# Fitting a nanobody to a mixed polar and hydrophobic surface

How does a binder cover hydrophobic side chains when charges and exposed backbone lie between them? Burying the former is favorable, while burying the latter without partners is costly. This site on a DUF4873 domain-containing protein from Nocardiopsaceae poses that problem.

Target sequence: MSGFDDDEEEYRGEVALTPLGADGEPVAEPVAARCHVAGHFSPLTGDYRWSGRLSASPGVTAAYEDGVRTVLIRTPGGDEGVATLAGPDLWGGHPVSGVGTPPYPVPRIDLGDLLD

Starting nanobody: EVQLVESGGGLVQPGGSLRLSCAASGFTLDSDFEYWVRQAPGKGLEWVATILSGDSYTYYVDSVKGRFTISRDNAKKSLYLQMNSLRAEDTAVYYCARKTLGYDYDTGEPVLRDYRGQGTLVTVSS

Predicted complex (target, then binder):
Amino acid sequence: MSGFDDDEEEYRGEVALTPLGADGEPVAEPVAARCHVAGHFSPLTGDYRWSGRLSASPGVTAAYEDGVRTVLIRTPGGDEGVATLAGPDLWGGHPVSGVGTPPYPVPRIDLGDLLD
Amino acid sequence: EVQLVESGGGLVQPGGSLRLSCAASGFTLDSDFEYWVRQAPGKGLEWVATILSGDSYTYYVDSVKGRFTISRDNAKKSLYLQMNSLRAEDTAVYYCARKTLGYDYDTGEPVLRDYRGQGTLVTVSS
Repeated sequence: MSGFDDDEEEYRGEVALTPLGADGEPVAEPVAARCHVAGHFSPLTGDYRWSGRLSASPGVTAAYEDGVRTVLIRTPGGDEGVATLAGPDLWGGHPVSGVGTPPYPVPRIDLGDLLD
Repeated sequence: EVQLVESGGGLVQPGGSLRLSCAASGFTLDSDFEYWVRQAPGKGLEWVATILSGDSYTYYVDSVKGRFTISRDNAKKSLYLQMNSLRAEDTAVYYCARKTLGYDYDTGEPVLRDYRGQGTLVTVSS
């Protein structure tokens, strides 16, 4: 095995999106959506970077049309991450991307710790 | 007002230990991440360690793995770096840092704001 694959650091499922303003404050009620995001740690920048898509949702598109460009994404487990929100693609979904804490737990199995 | 204040630096002999602390205030979102960078004399900034939110996993530059431990106390809004088995090459000014993702409506672009304290000097010398 070439190590752990990309699917270990991801989330697929329901989320609640809170539209944010320019200063990171909530500006509207949460919107329900389906989300698929994945990420990885970048040692070059010291950042965890994550990205993916929201499936088509009239509420998300309405928020985007109202000028929302950042959202707080909350998953059912309670993890949260801040992402930028892109405009809809041909299928009505919205790309999202974030730098920092993702809205999912980042499980880690360190073989060094196991081997001691 | 956003502030990051480091403390705990000092002079220590090789093989010794220090614990750095960083107090954070003025941030409104807990979904960001926090990290330590250092700057050795005459060198650029080097990323040292990152901790993701909550009890999340930690990441370290290879040169400090097994010797340094990053941790956070969310109730105290404090970030820590436990440094053990210190070596002369660990001599540097250590900065705690935080990144916040936002959006600049004047430019129409995402913005990644990077906050950094004034630093605390660690000198490892016999």

All structures and binding effects here are a prediction model's plausible guesses, not measurements. Numbering runs sequentially along each chain, without an antibody scheme. Mutations are always in the nanobody, and target residues are identified as such. Each mutant is compared with the template, the best design so far, and replaces it only by ranking higher.

## 1. What does S31A/F33Y do?

Predicted affinity falls. In CDR1, S31 hydrogen-bonds through its backbone to target T101, and F33 rests against target D47, V99 and G100. One hydroxyl goes and another arrives, but the mutant cannot be placed reliably, leaving the cause open.

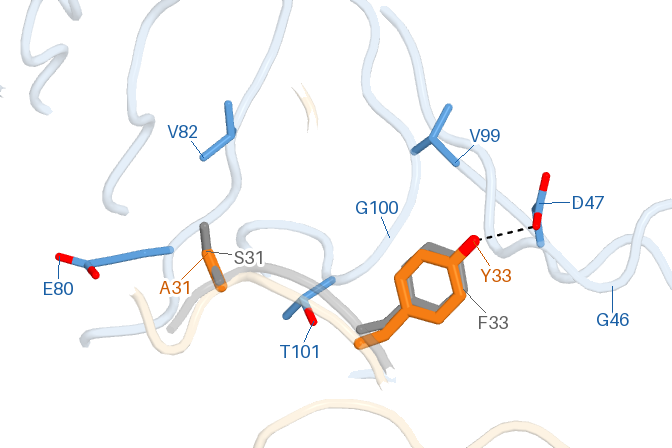
S31A/F33Y, with old side chains gray and new ones orange, beside target D47, V99 and T101 in blue. Only one of the repeated predictions is pictured each time, with dashes for its possible hydrogen bonds; some don't hold up in repeat predictions, and the text doesn't count them.

## 2. How does S31W/Y57H fare?

It ranks lower. Tryptophan adds bulk near target T101, while histidine replaces the CDR2 tyrosine lying against target V106. With the binding geometry uncertain, crowding is only a guess.

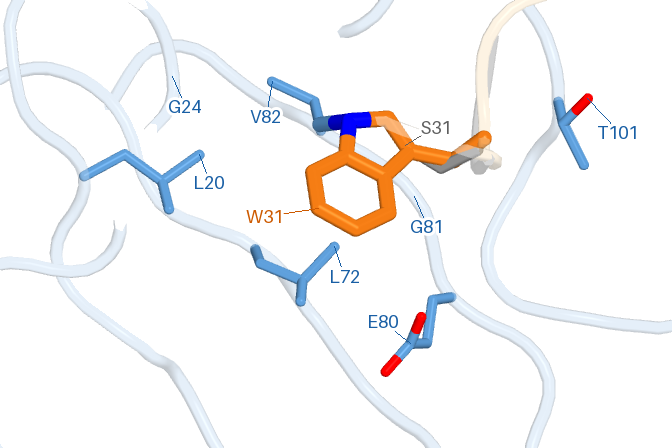
S31W near target L72, V82 and T101.

## 3. What about F33L/Y57E/T58E?

Predicted affinity drops sharply. Two contacting rings disappear, and T58, which grazes target R108, turns acidic. Charge beside hydrophobic target V106 may be costly, though no dependable pose emerges.

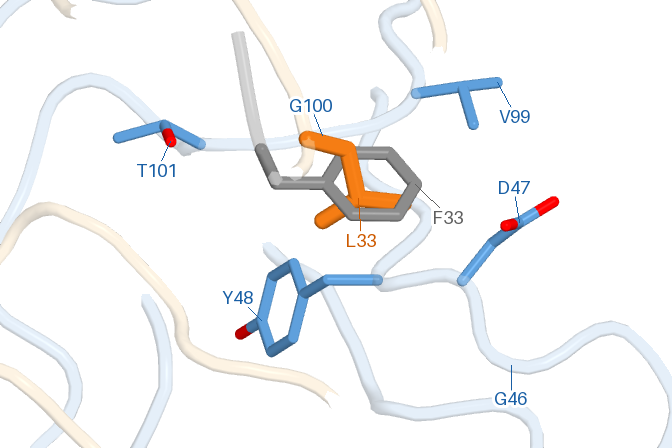
F33L, overlaid on the template's pose, near target D47 and V99.

## 4. Where does F33Y/Y59A/Y103L rank?

It ranks far lower. In the template, Y59 in CDR2 meets target F41, and Y103 in CDR3 meets target R69. Removing both rings plausibly sacrifices packing, but the mutant's placement is uncertain.

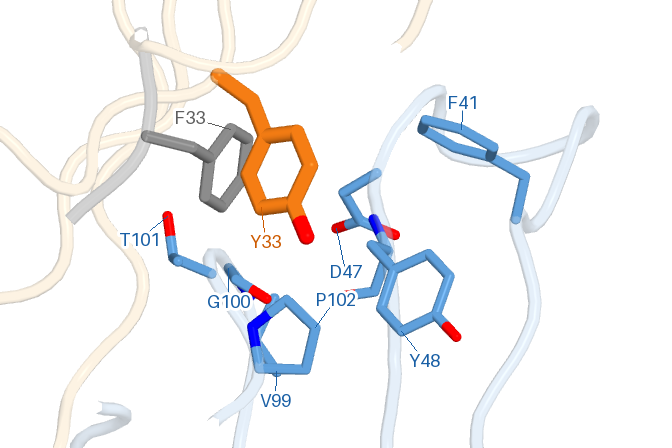
F33Y near target D47, Y48 and V99.

## 5. What follows from D30I/D55N?

The modelled interface improves, and this mutant becomes the template. Neither aspartate holds a steady contact, whereas I30 lies against target D23 and G24, and N55 against target T101. The pose shifts, and G54 takes over from S53 in hydrogen-bonding to target T101. Shedding negative charge may also suit this acidic target.

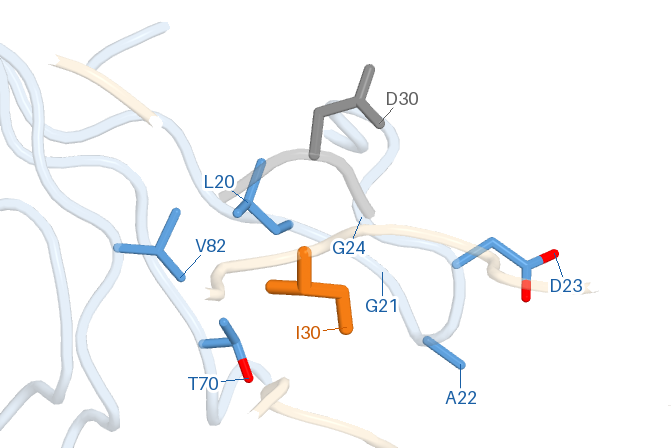
D30I, with the old binder overlaid on the new pose, near target D23 and G24.

## 6. How does I30R/F33A/N55S compare?

The ranking is essentially unchanged, so the template stays. R30 trades isoleucine's contacts for target L72 and a salt bridge with target E80, while A33 and S55 only brush the surface. Gains and losses may cancel.

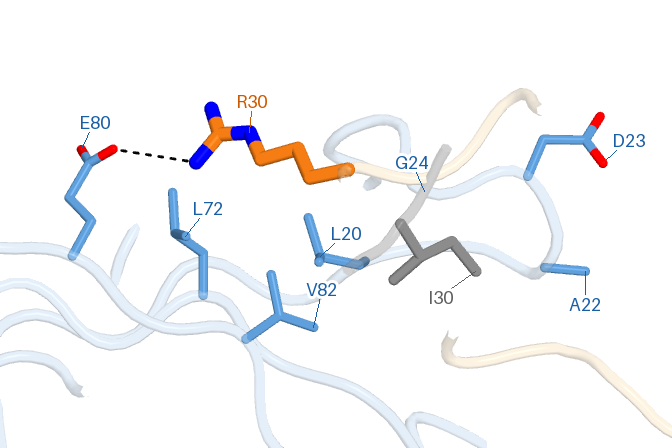
I30R near target L72 and E80.

## 7. What happens with Y57Q/K99F/Y105K?

The mutant badly underperforms in silico and has no trustworthy pose. The template's Y57 contacts target V106 and R108, Y105 contacts target A22, and K99 skims target T45 and D47. Losing both tyrosines, or the positive charge near that aspartate, could be responsible.

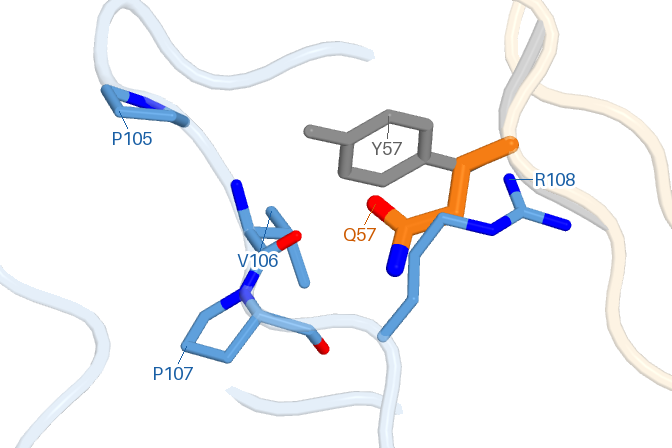
Y57Q, overlaid on the template's pose, near target V106 and R108.

## 8. What does T50S/Y57F change?

Predicted affinity decreases. S50 preserves threonine's contacts with target F41 and G46. F57 touches target P105 and V106 but lacks the hydroxyl that bonds to the latter's backbone. The pose also shifts, costing contacts at I30, G54 and N55, so that bond need not be the explanation.

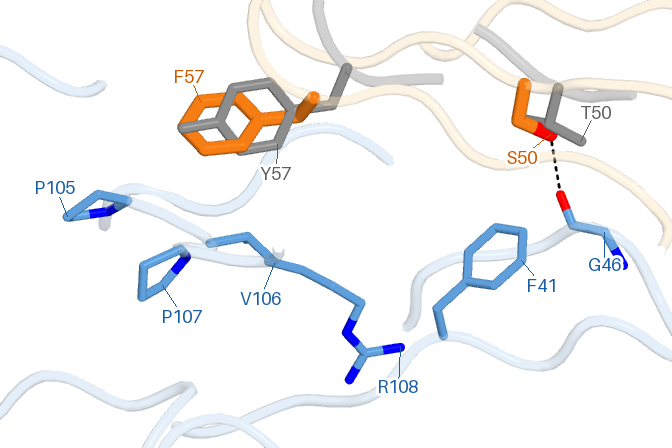
T50S/Y57F near target F41, G46 and V106.

## 9. How does I30R/S31A/L112I perform?

It ranks much lower. R30 leaves target D23 and G24 for target V82, this time without a salt bridge. A31 loses serine's hydrogen bond to the backbone of target V99, a residue that I112 still touches. Y103 and P110 also lose contacts as the pose moves, suggesting a distributed cost.

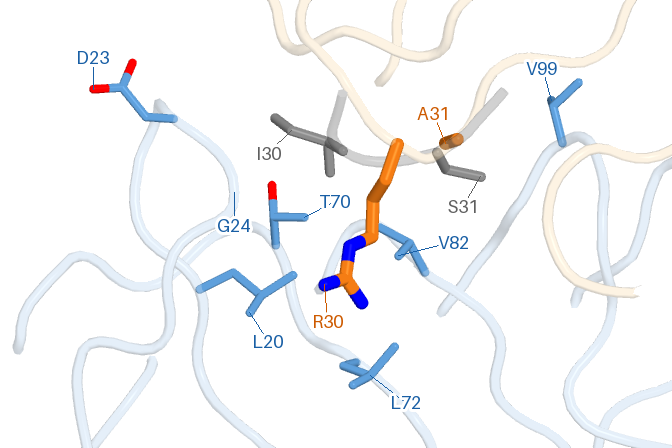
I30R/S31A near target G24, V82 and V99.

## 10. What comes of F33A/Y57I?

Predicted affinity rises, and both mutations are carried forward. A33 gives up most of the ring's contacts. I57 stays against target V106 and R108 without tyrosine's hydrogen bond, and K99 settles onto target D47. Smaller side chains may let the nanobody seat differently, though neither mutation can be credited alone.

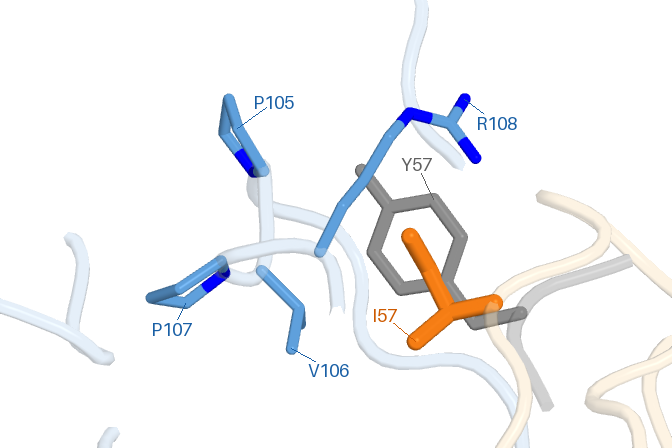
Y57I near target V106 and R108.

## 11. And N55S/L101I/E109S?

The modelled interface deteriorates. S55 scarcely reaches target T101, and G54 loses its hydrogen bond there. I101 keeps target T84 and adds target G98, while position 109 has no stable partner either way. The visible losses thus point tentatively to CDR2.

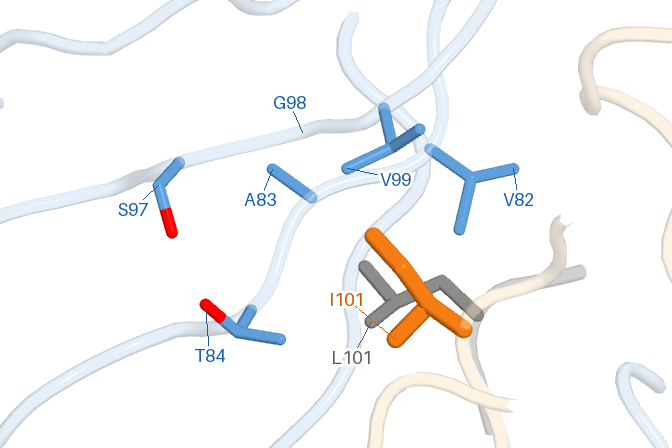
L101I near target T84 and G98.

## 12. What is the effect of N55S/K99E/R113T?

Predicted affinity falls steeply. The template's K99 forms a salt bridge with target D47 and hydrogen-bonds to the backbone of target T45. Glutamate would probably repel that aspartate, although no reliable pose confirms it. N55's contact with target T101 is also at stake, while R113 has no steady contact to lose.

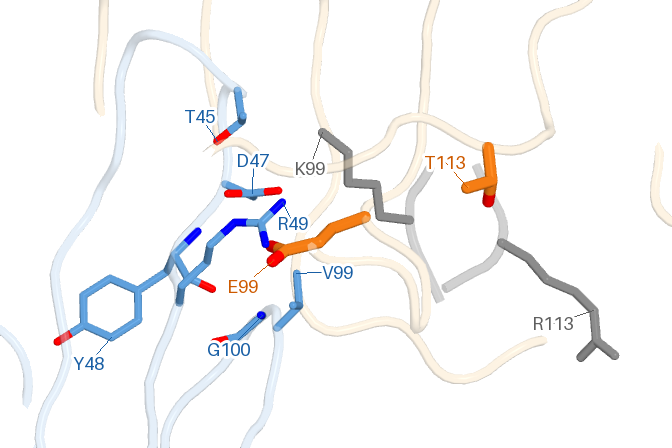
K99E/R113T, overlaid on the template's pose, near target T45 and D47.

## 13. Where does L29G/D32L/S56G land?

It outperforms the template in silico and replaces it. D32 only grazes target G100 and T101, whereas L32 rests on target V99, a natural hydrophobic pairing. G29 gains a backbone hydrogen bond to target D23, perhaps through glycine's flexibility. G56 has no lasting contact, but neighboring N55 gains a backbone bond to target T101.

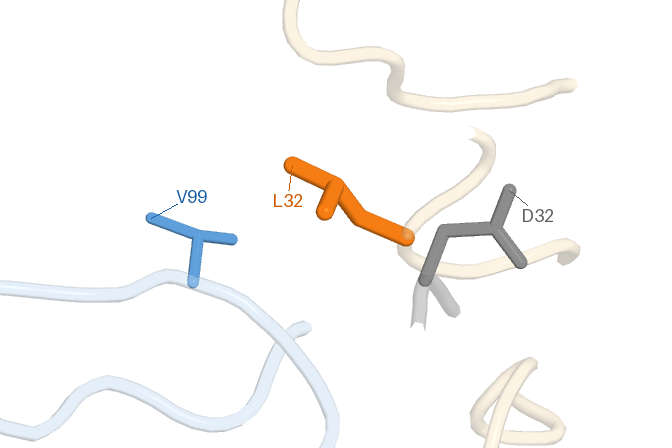
D32L beside target V99.

## 14. What does A33S/L112I bring?

Predicted affinity holds roughly level, and the template is kept. Position 33 makes no steady contact as alanine or serine, and isoleucine covers target V99 much as leucine does.

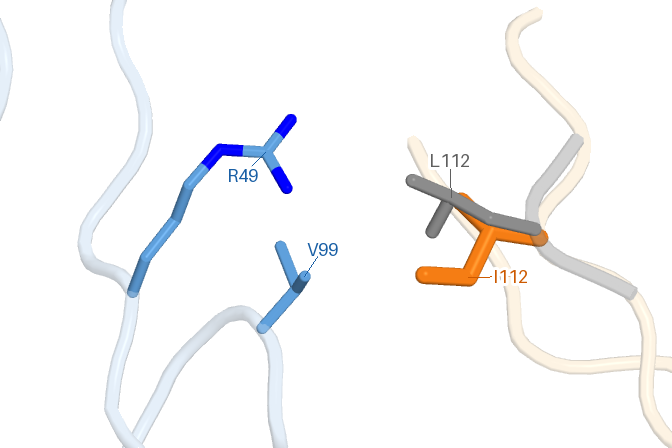
L112I near target R49 and V99.

## 15. How does L32V/Y59D/L112M turn out?

The modelled interface deteriorates greatly. Positions 32 and 112 still touch target V99, and 59 still touches target F41, so contacts alone do not explain it. A likely cost is placing a carboxylate, which prefers water, against that aromatic ring.

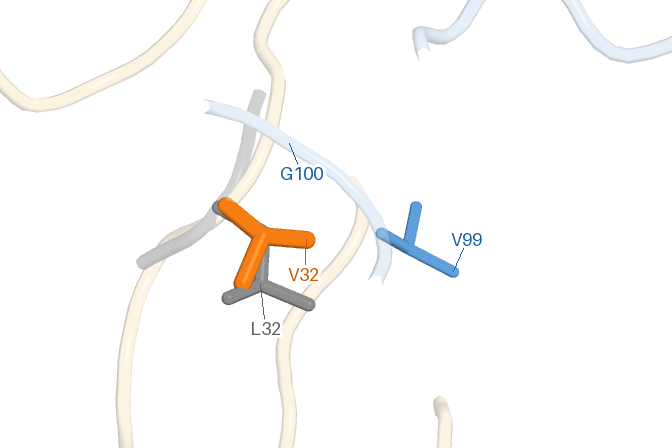
L32V near target V99 and G100.

## 16. What results from L32D/E109S?

This mutant ranks lower. D32 lets go of target V99, and S109 loses the salt bridge that E109 now makes with target R69. G29, I30 and N55 lose contacts too, and new ones from S31 and L52 to target T101 apparently do not compensate.

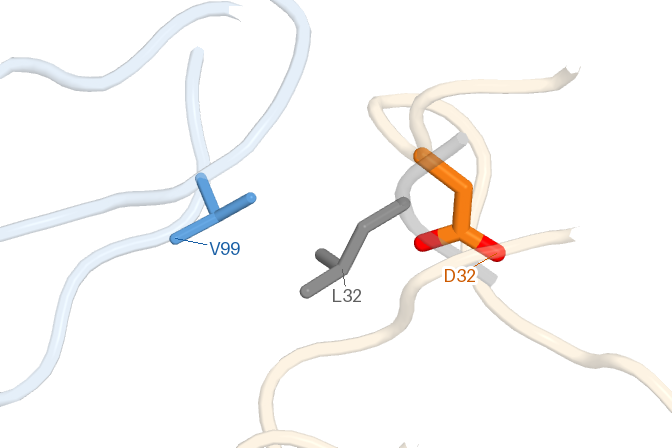
L32D beside target V99.

## 17. How about I57W/P110Q?

It underperforms in silico. W57 reaches the same target residues as isoleucine. Q110 exchanges proline's packing against target R69 and T84 for a hydrogen bond to target T70. The E109 salt bridge and L101's contact with target T84 vanish, suggesting that proline helps position CDR3.

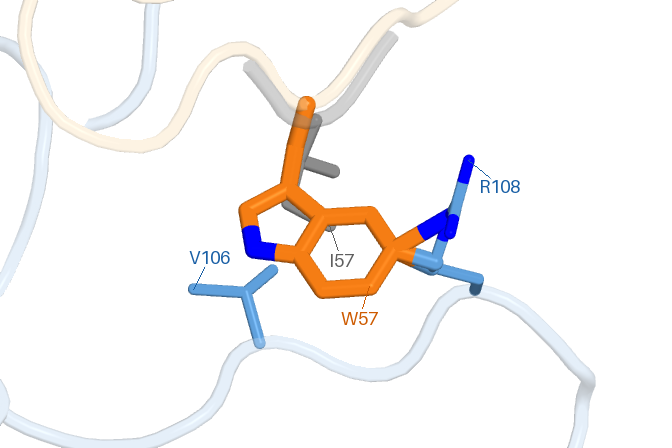
I57W near target V106 and R108.

## 18. What does G29H/L52T/L112M do?

Predicted affinity decreases. H29 loses the backbone bond to target D23, and the shorter T52 gives up target Y48 while gaining target T101. M112 remains on target V99. Either loss could matter, despite added packing by T50 and E109.

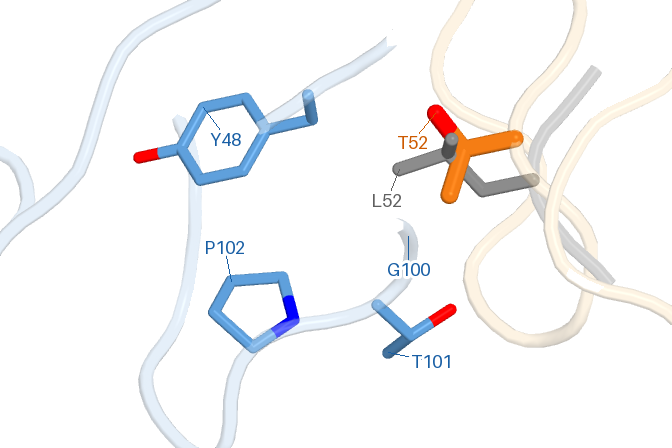
L52T near target Y48, G100 and T101.

## What does this target want from a binder?

The best design is mutant 13, which carries L29G/D30I/D32L/F33A/D55N/S56G/Y57I. It ranks far higher than the start, with a confidently predicted interface.

Final sequence: EVQLVESGGGLVQPGGSLRLSCAASGFTGISLAEYWVRQAPGKGLEWVATILSGNGITYYVDSVKGRFTISRDNAKKSLYLQMNSLRAEDTAVYYCARKTLGYDYDTGEPVLRDYRGQGTLVTVSS

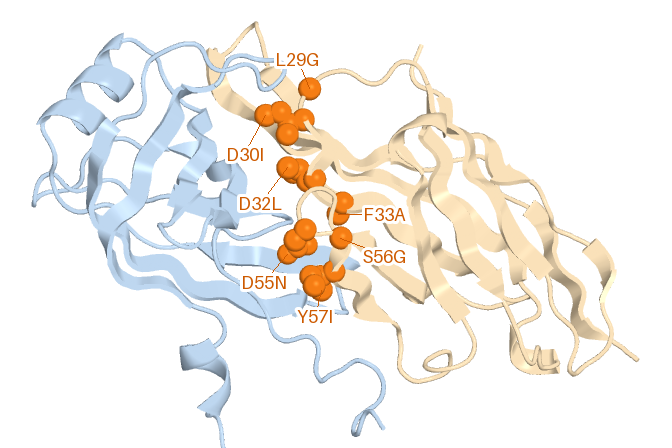
The whole final complex, with the target pale blue, the binder pale orange and side chains that differ from the start as orange spheres.

The predictions favor aromatic W47 and Y59 against target F41, with aliphatic side chains nearby and across the site: I30 at target G24 and V82, L32 and L112 at target V99, L52 at target Y48, I57 at target V106 and R108, and L101 and P110 at target T84. Position 33 can be small.

They also favor polar groups with partners. K99 pairs with target D47 and E109 with target R69, while G29 bonds to target D23, T50 to target G46, and G54 and N55 to target T101.

They disfavor acids at binder positions 32, 59 and 99, and glutamine in place of P110. Since every mutant combines mutations, each of these single-position preferences remains an inference.